Client: What are the two sequences?

Consultant: The target is a DUF167 domain-containing protein from Ferrimicrobium sp.: MSEIDASLATMEDRTEEMVDLHVVVRPGRRIERLSRLSDGSLGVEVRARPIEGKANEATTALIAHVGGVPKSSVVLVAGPSARHKVVRVPKRCADRIHEVLPVVDIR

The starting binder is a nanobody, numbered sequentially along its chain: QVQLQESGGGLVQAGGSLRLSCAASGRTIGLLVQGWFRQAPGTEREFVAAISWLTGSTYYADSVKGRFTISIDKAKNTVYLQMNSLKPEDTAVYYCAADYFGEIDGGYQYWGQGTQVTVSS

Modelled complex:
């Protein structure tokens, strides 16, 4: 078993609490932007075009960045082809996002 | 909270160059956009340039494109504004700004105290 495999097994043995975030994704935007919506979901704007999972990769990278966690700990669990997605994150990531982002009304 | 400190302002002849620095400290993890604004007396604060901490993408006001370059040193938590071919109309107090949610041209959460740039003819 490689060193990488042993590290992953150790990480999974220390499973931290995960939570699901509902996200609304708008691809092809001018800049990356993350915002908290009044209904409790996250508004995600990414520059990536809506092709071949590029918007999905940009979405998870943005959430991980603002949440202060490794990209590998952010998992798209529903809606890979949909504007409305569910992203599973460590609780500390969700807590950080809620700490640093204001709630905005993007209606 | 995040603290921003500008440096590098001063007096320069038209056609000259200056480099402004903006160092971020405090709770900087997750900062997404950092940029520069400027304000001359009797005018509204205007956007100059911004850069994404995540992607490195850059954005410029039309009035400075081709003359100003924004860059980031992530290891030092510092954003730079290289200002070349300066004109008297670039005279202003330059403010560094940053936030977590990616607003480009307004609505930034954190601001520095400003540094004066004066361009004489």
């Amino acid at each position: 078993m490689s060193e990488i495999d042993a590290s992953l097994a150790t990480m999974e043995d220390r499973t931290e609490e995960m939570v699901d975030l509902h996200v609304v994704v708008r691809p092809g935007r001018r800049i990356e932007r993350l915002s908290r919506l009044s209904d409790g979901s996250l508004g995600v704007e990414v520059r990536a075009r809506p092709i071949e999972g590029k918007a999905n990769e940009a979405t998870t990278a943005l959430i991980a960045h603002v949440g202060g966690v490794p990209k590998s700990s952010v998992v798209l669990v529903a809606g890979p082809s949909a504007r409305h997605k569910v992203v599973r994150v460590p609780k500390r990531c969700a807590d950080r996002i809620h700490e640093v982002l204001p709630v905005v009304d993007i209606r | 909270q995040v603290q921003l400190q500008e440096s590098g302002g001063g007096l320069v002849q038209a056609g000259g160059s200056l480099r402004l620095s903006c160092a971020a400290s405090g709770r900087t993890i997750g900062l997404l956009v950092q940029g520069w604004f400027r304000q001359a007396p009797g005018t509204e604060r205007e956007f100059v340039a911004a850069i994404s901490w995540l992607t490195g993408s850059t954005y410029y006001a039309d009035s400075v494109k081709g003359r100003f370059t924004i860059s980031i040193d992530k290891a030092k938590n510092t954003v730079y504004l290289q200002m070349n071919s300066l004109k008297p109309e670039d005279t202003a107090v330059y403010y560094c700004a940053a936030d977590y949610f990616g607003e480009i041209d307004g609505g930034y959460q954190y601001w520095g105290q400003g540094t004066q740039v004066t361009v004489s003819s």

Every structure and binding change here comes from computation, and none is measured.

Client: Where does the nanobody sit?

Consultant: On a site combining the target's helical residues, including L62, H65, R96, E99 and V100, with its R33 and L34 on a strand and its R30, I31, E32, R47, L101 and P102 in loops. The binder's CDR1 meets H65 and R96, its CDR2 runs from L62 across to R30 and R47, and its CDR3 reaches I31, R33 and the stretch around V100. Each candidate is compared with the template, meaning the best design so far.

Client: Is G30D an improvement or a regression?

Consultant: A large predicted regression. The binder's G30, in CDR1, only grazes the target's H65 and V66, and with aspartate the complex cannot be placed reliably. A charged side chain may be hard to fit so near the helix.

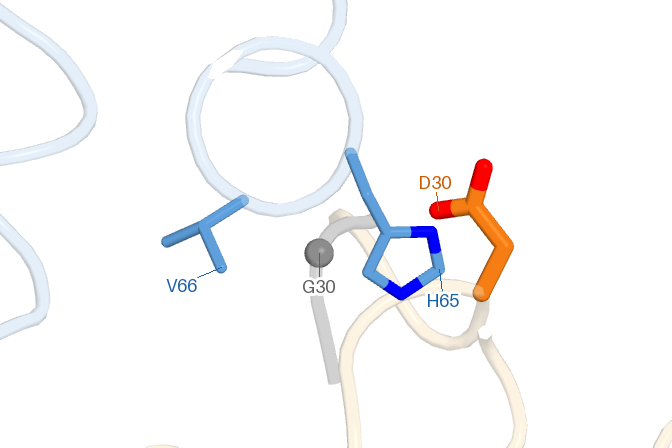
G30D laid onto the template's pose near target H65 and V66, with the old side chain gray, the new one orange and target residues blue. Each close-up shows one of several predicted models, with close polar atoms joined by dashes; the discussion ignores those that don't recur across predictions.

Client: Does G30I tend to improve binding or spoil it?

Consultant: It is predicted to spoil it badly. Glycine's light contact again gives way to an uncertain pose. Isoleucine is uncharged, so limited room, or a need for glycine's backbone freedom, looks likelier than charge alone.

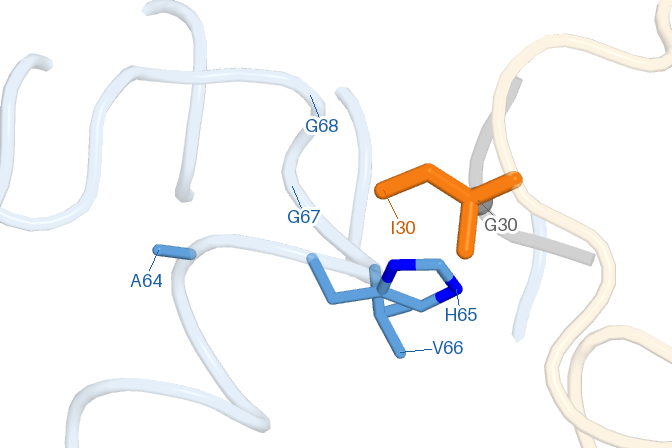
G30I laid onto the template's pose beside target residues A64 to G68.

Client: Describe the change in predicted affinity with G30L.

Consultant: It falls steeply, with no dependable pose. Leucine branches farther from the backbone than isoleucine, yet seems no easier to accommodate beside the target's H65 and V66.

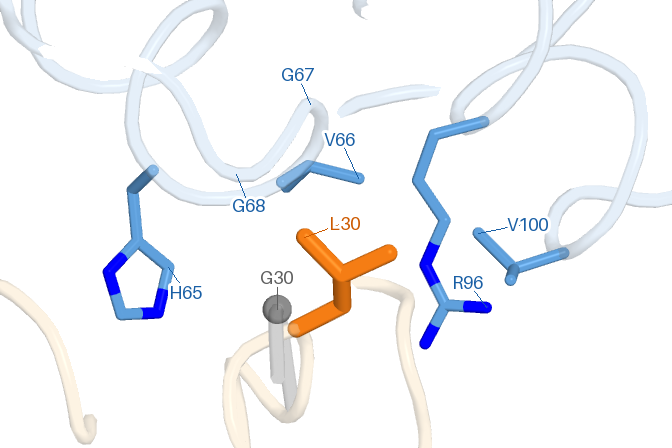
G30L laid onto the template's pose near target H65, V66, R96 and V100.

Client: Is D99N a step forward or back?

Consultant: A predicted step forward, and it becomes the template. Neither aspartate nor asparagine at this CDR3 position keeps contact with the target, but the binder's D105 gains a salt bridge to the target's R30. Removing a charge may let the loop settle differently, so any benefit looks indirect.

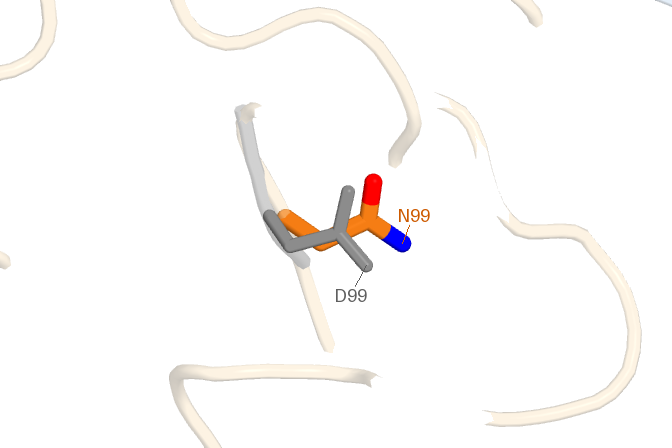
D99N, with no target residue close enough to be drawn.

Client: Does L54K help or hurt binding?

Consultant: It is expected to hurt severely. In CDR2, L54 rests against the target's E32, L62 and H65, while the lysine candidate has no trustworthy pose. Although lysine could in principle pair with E32, I infer that this spot needs a nonpolar partner for L62.

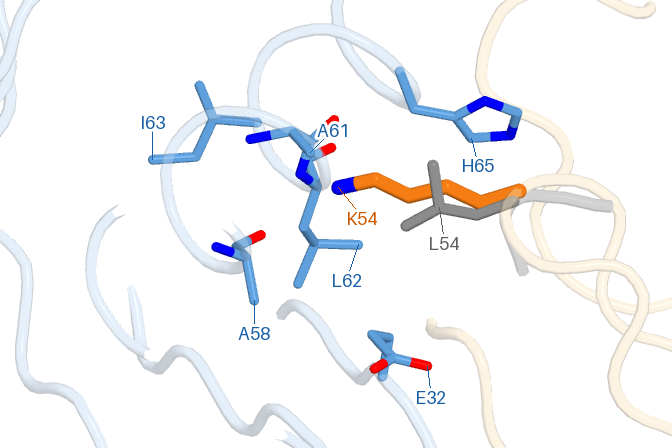
L54K laid onto the template's pose among target E32, A61, L62 and H65.

Client: What happens to predicted affinity with Y100F?

Consultant: It rises, and the swap joins D99N in the template. The binder's Y100, in CDR3, hydrogen-bonds to the target's R96 and leans on its V100. Phenylalanine gives up that bond and lies against both residues. The ring seems to matter more than the hydroxyl, since arginine also offers flat and nonpolar surfaces.

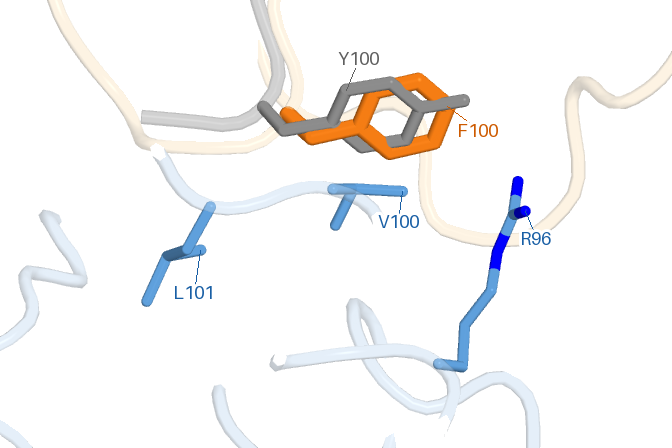
Y100F beside target R96, V100 and L101.

Client: Is L31A better or worse than the template?

Consultant: Far worse in the prediction. The binder's L31, in CDR1, makes a backbone hydrogen bond to the target's H65, and with alanine the docking becomes unreliable. Alanine has the same backbone atoms, so that contact does not explain the loss. Leucine may help hold the loop in shape.

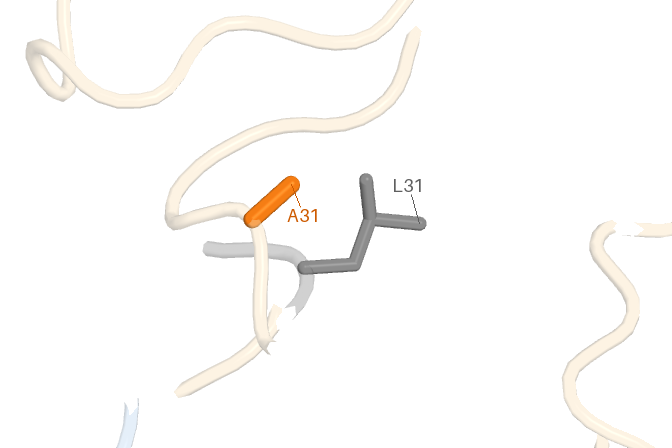
L31A, with no target residue close enough to be drawn.

Client: Does G102R tend to strengthen binding or weaken it?

Consultant: It is predicted to weaken it greatly. The binder's G102, in CDR3, skims the target's I31, E32 and R33, whereas arginine brushes only R33. The nanobody shifts, losing both its T55 contact with the target's E32 and its E103 salt bridge to R33. A long positive side chain probably fits poorly beside another arginine.

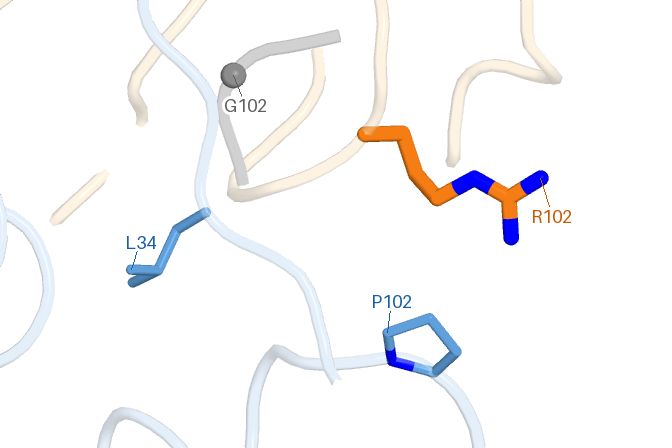
G102R near target L34 and P102, with the old binder laid onto the new pose.

Client: How does predicted affinity respond to F100D?

Consultant: It drops sharply. The ring lying against the target's R96 and V100 is gone, and no clear pose emerges. Aspartate might seem a natural partner for arginine, but it presumably cannot replace the broad surface that phenylalanine or tyrosine supplies.

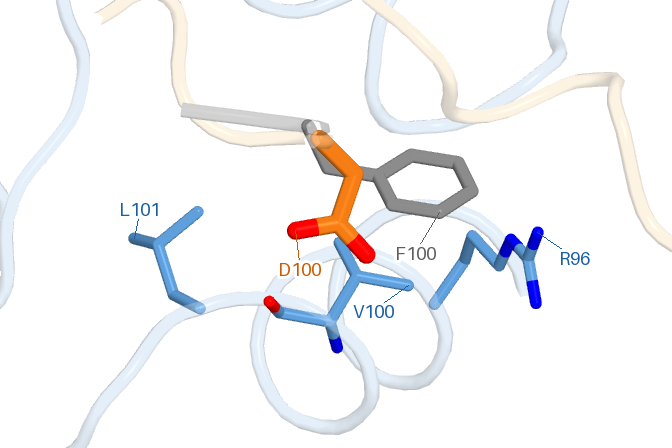
F100D laid onto the template's pose near target R96, V100 and L101.

Client: Is Y59L a gain or a loss?

Consultant: A heavy predicted loss. In CDR2, Y59 hydrogen-bonds to the backbone of the target's R30 and sits against its I31. The leucine candidate cannot be positioned with confidence. Leucine lacks both the ring and the hydroxyl, so either could be what is missed.

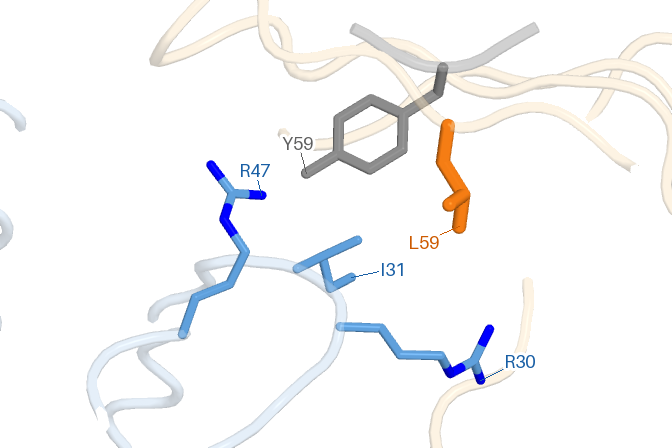
Y59L beside target R30, I31 and R47.

Client: Does S57F improve binding or spoil it?

Consultant: It is predicted to improve it, and is carried forward with D99N/Y100F. In the template, this CDR2 serine hardly reaches the target's R47, while phenylalanine settles against it. As at binder position 100, an aromatic ring appears to suit an arginine's surface.

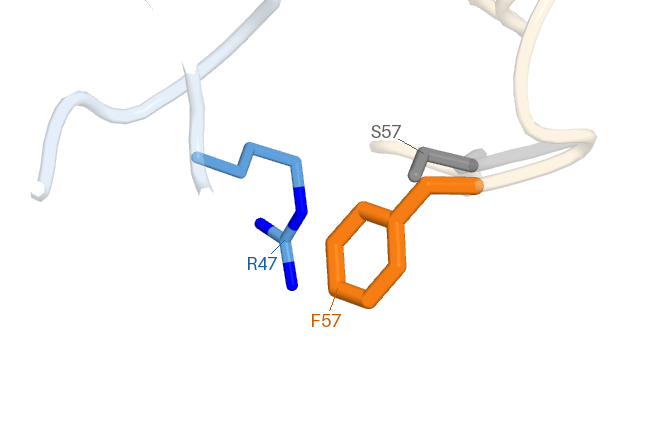
S57F beside target R47.

Client: Describe what F101I does to predicted affinity.

Consultant: It falls a long way. The binder's F101, in CDR3, forms a backbone-to-backbone hydrogen bond with the target's L34 and touches its L101. Isoleucine yields no credible pose, so being hydrophobic is apparently not enough here.

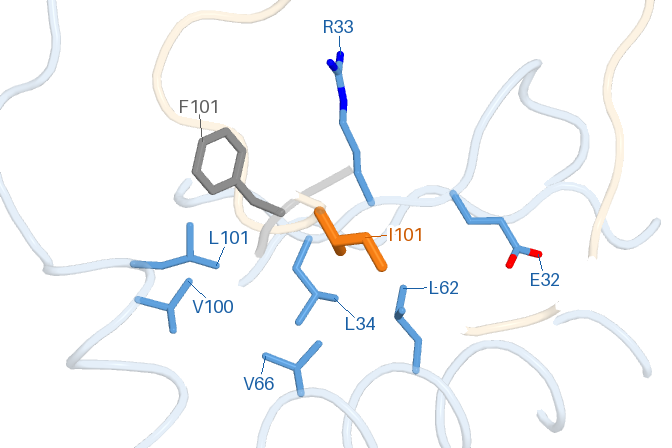
F101I among target R33, L34, L62, V100 and L101.

Client: Is G30R an improvement or a regression?

Consultant: A large regression, as modelled. Where glycine only grazes the target's H65 and V66, arginine presses against H65 and G68, and the binder's L32 also gains contact with H65. However, the binder's R27 loses its backbone hydrogen bond to the target's R96. Acidic, nonpolar and basic replacements all fare poorly, suggesting that CDR1 needs glycine's small size or flexibility.

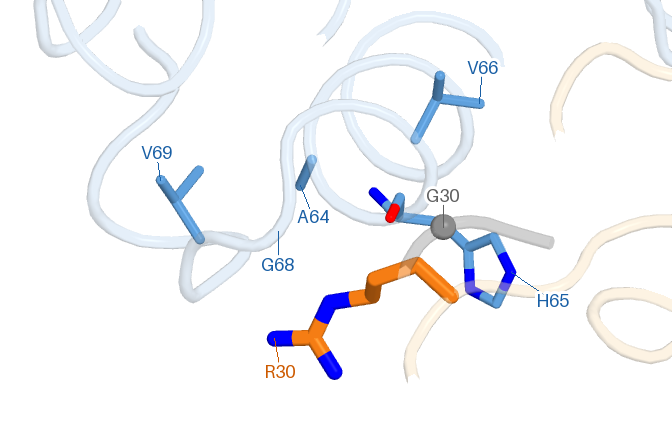
G30R beside target H65, V66 and G68.

Client: Does D105S tend to help binding or harm it?

Consultant: It seems to do neither in the prediction, so the template stays. By now the binder's D105, in CDR3, has only a glancing contact with the target's R30, and serine has no lasting contact at all. The salt bridge that appeared with D99N therefore looks dispensable in this template.

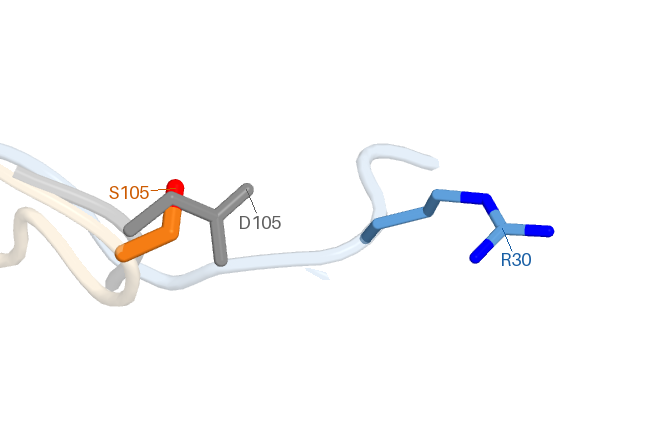
D105S near target R30.

Client: Which way does predicted affinity move with F101T?

Consultant: It rises, making the template D99N/Y100F/S57F/F101T. Threonine keeps both the backbone bond to the target's L34 and the contact with its L101, so the contacts do not explain the gain. Nor can branching near the backbone alone explain isoleucine's result, since threonine branches there too. Its smaller size or its hydroxyl may suit this spot.

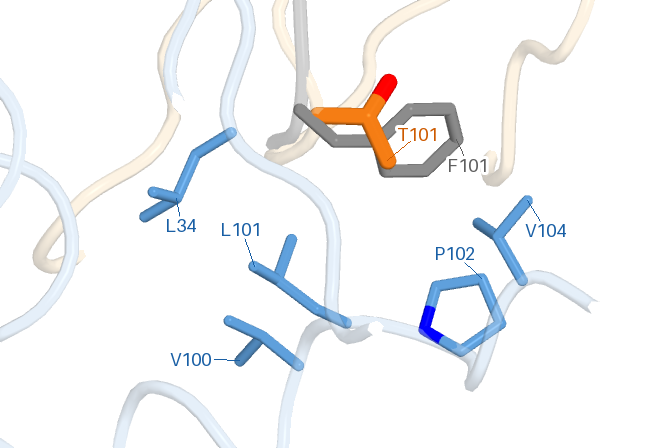
F101T beside target L34, V100, L101 and P102.

Client: Is F100Y ahead of the template or behind it?

Consultant: Neither; it is predicted to perform on par, and phenylalanine stays. Tyrosine keeps the ring against the target's R96 and V100 and restores the hydrogen bond to R96, for no clear benefit. Phenylalanine's earlier advantage may depend on the surrounding sequence, while the ring is common to both.

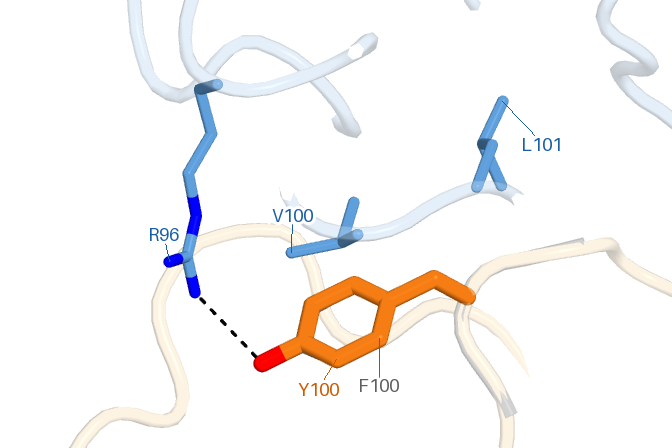
F100Y beside target R96, V100 and L101.

Client: Does T55K improve binding or spoil it?

Consultant: It is expected to do neither, and is not kept. In CDR2, T55 rests on the target's E32, and lysine retains that contact while adding a salt bridge. The binder's Y59 also gains a hydrogen bond to the target's R47, and its T101 a contact with P102. The cost of restraining lysine and shedding its water may offset these additions.

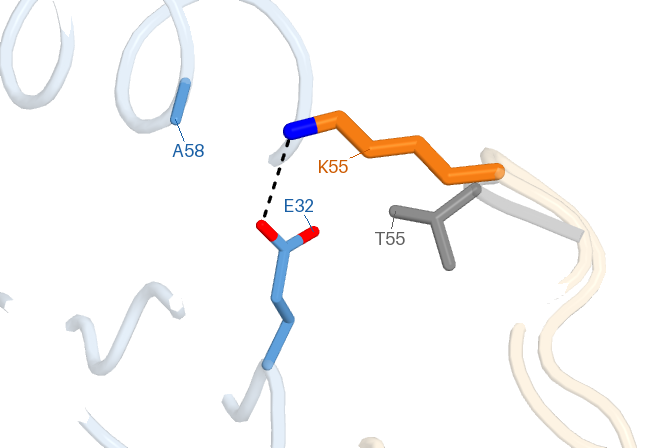
T55K beside target E32 and A58.

Client: Which design comes out best overall?

Consultant: The one carrying S57F/D99N/Y100F/F101T, with a confidently modelled interface and far better predicted binding than the start: QVQLQESGGGLVQAGGSLRLSCAASGRTIGLLVQGWFRQAPGTEREFVAAISWLTGFTYYADSVKGRFTISIDKAKNTVYLQMNSLKPEDTAVYYCAANFTGEIDGGYQYWGQGTQVTVSS

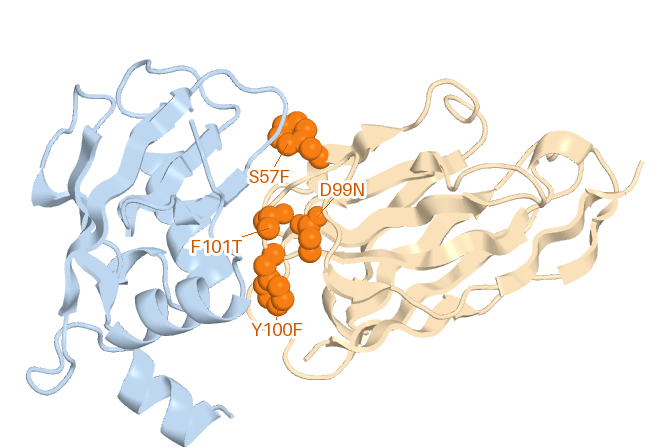
The whole final complex, with the target pale blue, the binder pale orange and the side chains that differ from the start as orange spheres.

Client: What does this target want from a binder?

Consultant: The predictions favor aromatic rings against its arginines: phenylalanine at binder position 57 for R47, and phenylalanine or tyrosine at 100 for R96 and V100. They favor leucine at binder position 54 against the target's L62 and H65, tyrosine at 59 against its R30 and I31, and threonine at 101, where the backbone pairs with its L34. Within the binder's loops, they favor keeping G30, L31 and G102, and taking asparagine at 99.

The modelled interface also includes CDR1 backbone bonds to the target's H65 and R96, and salt bridges from binder R27 to target E99 and binder E103 to target R33, though R27 and E103 are never swapped themselves.

The predictions argue against bulk at binder positions 30 and 102, shrinking L31, lysine at 54, leucine at 59, aspartate at 100 and isoleucine at 101. Charge at 55 or 105 makes little predicted difference, so a close fit appears to count for more than an extra salt bridge.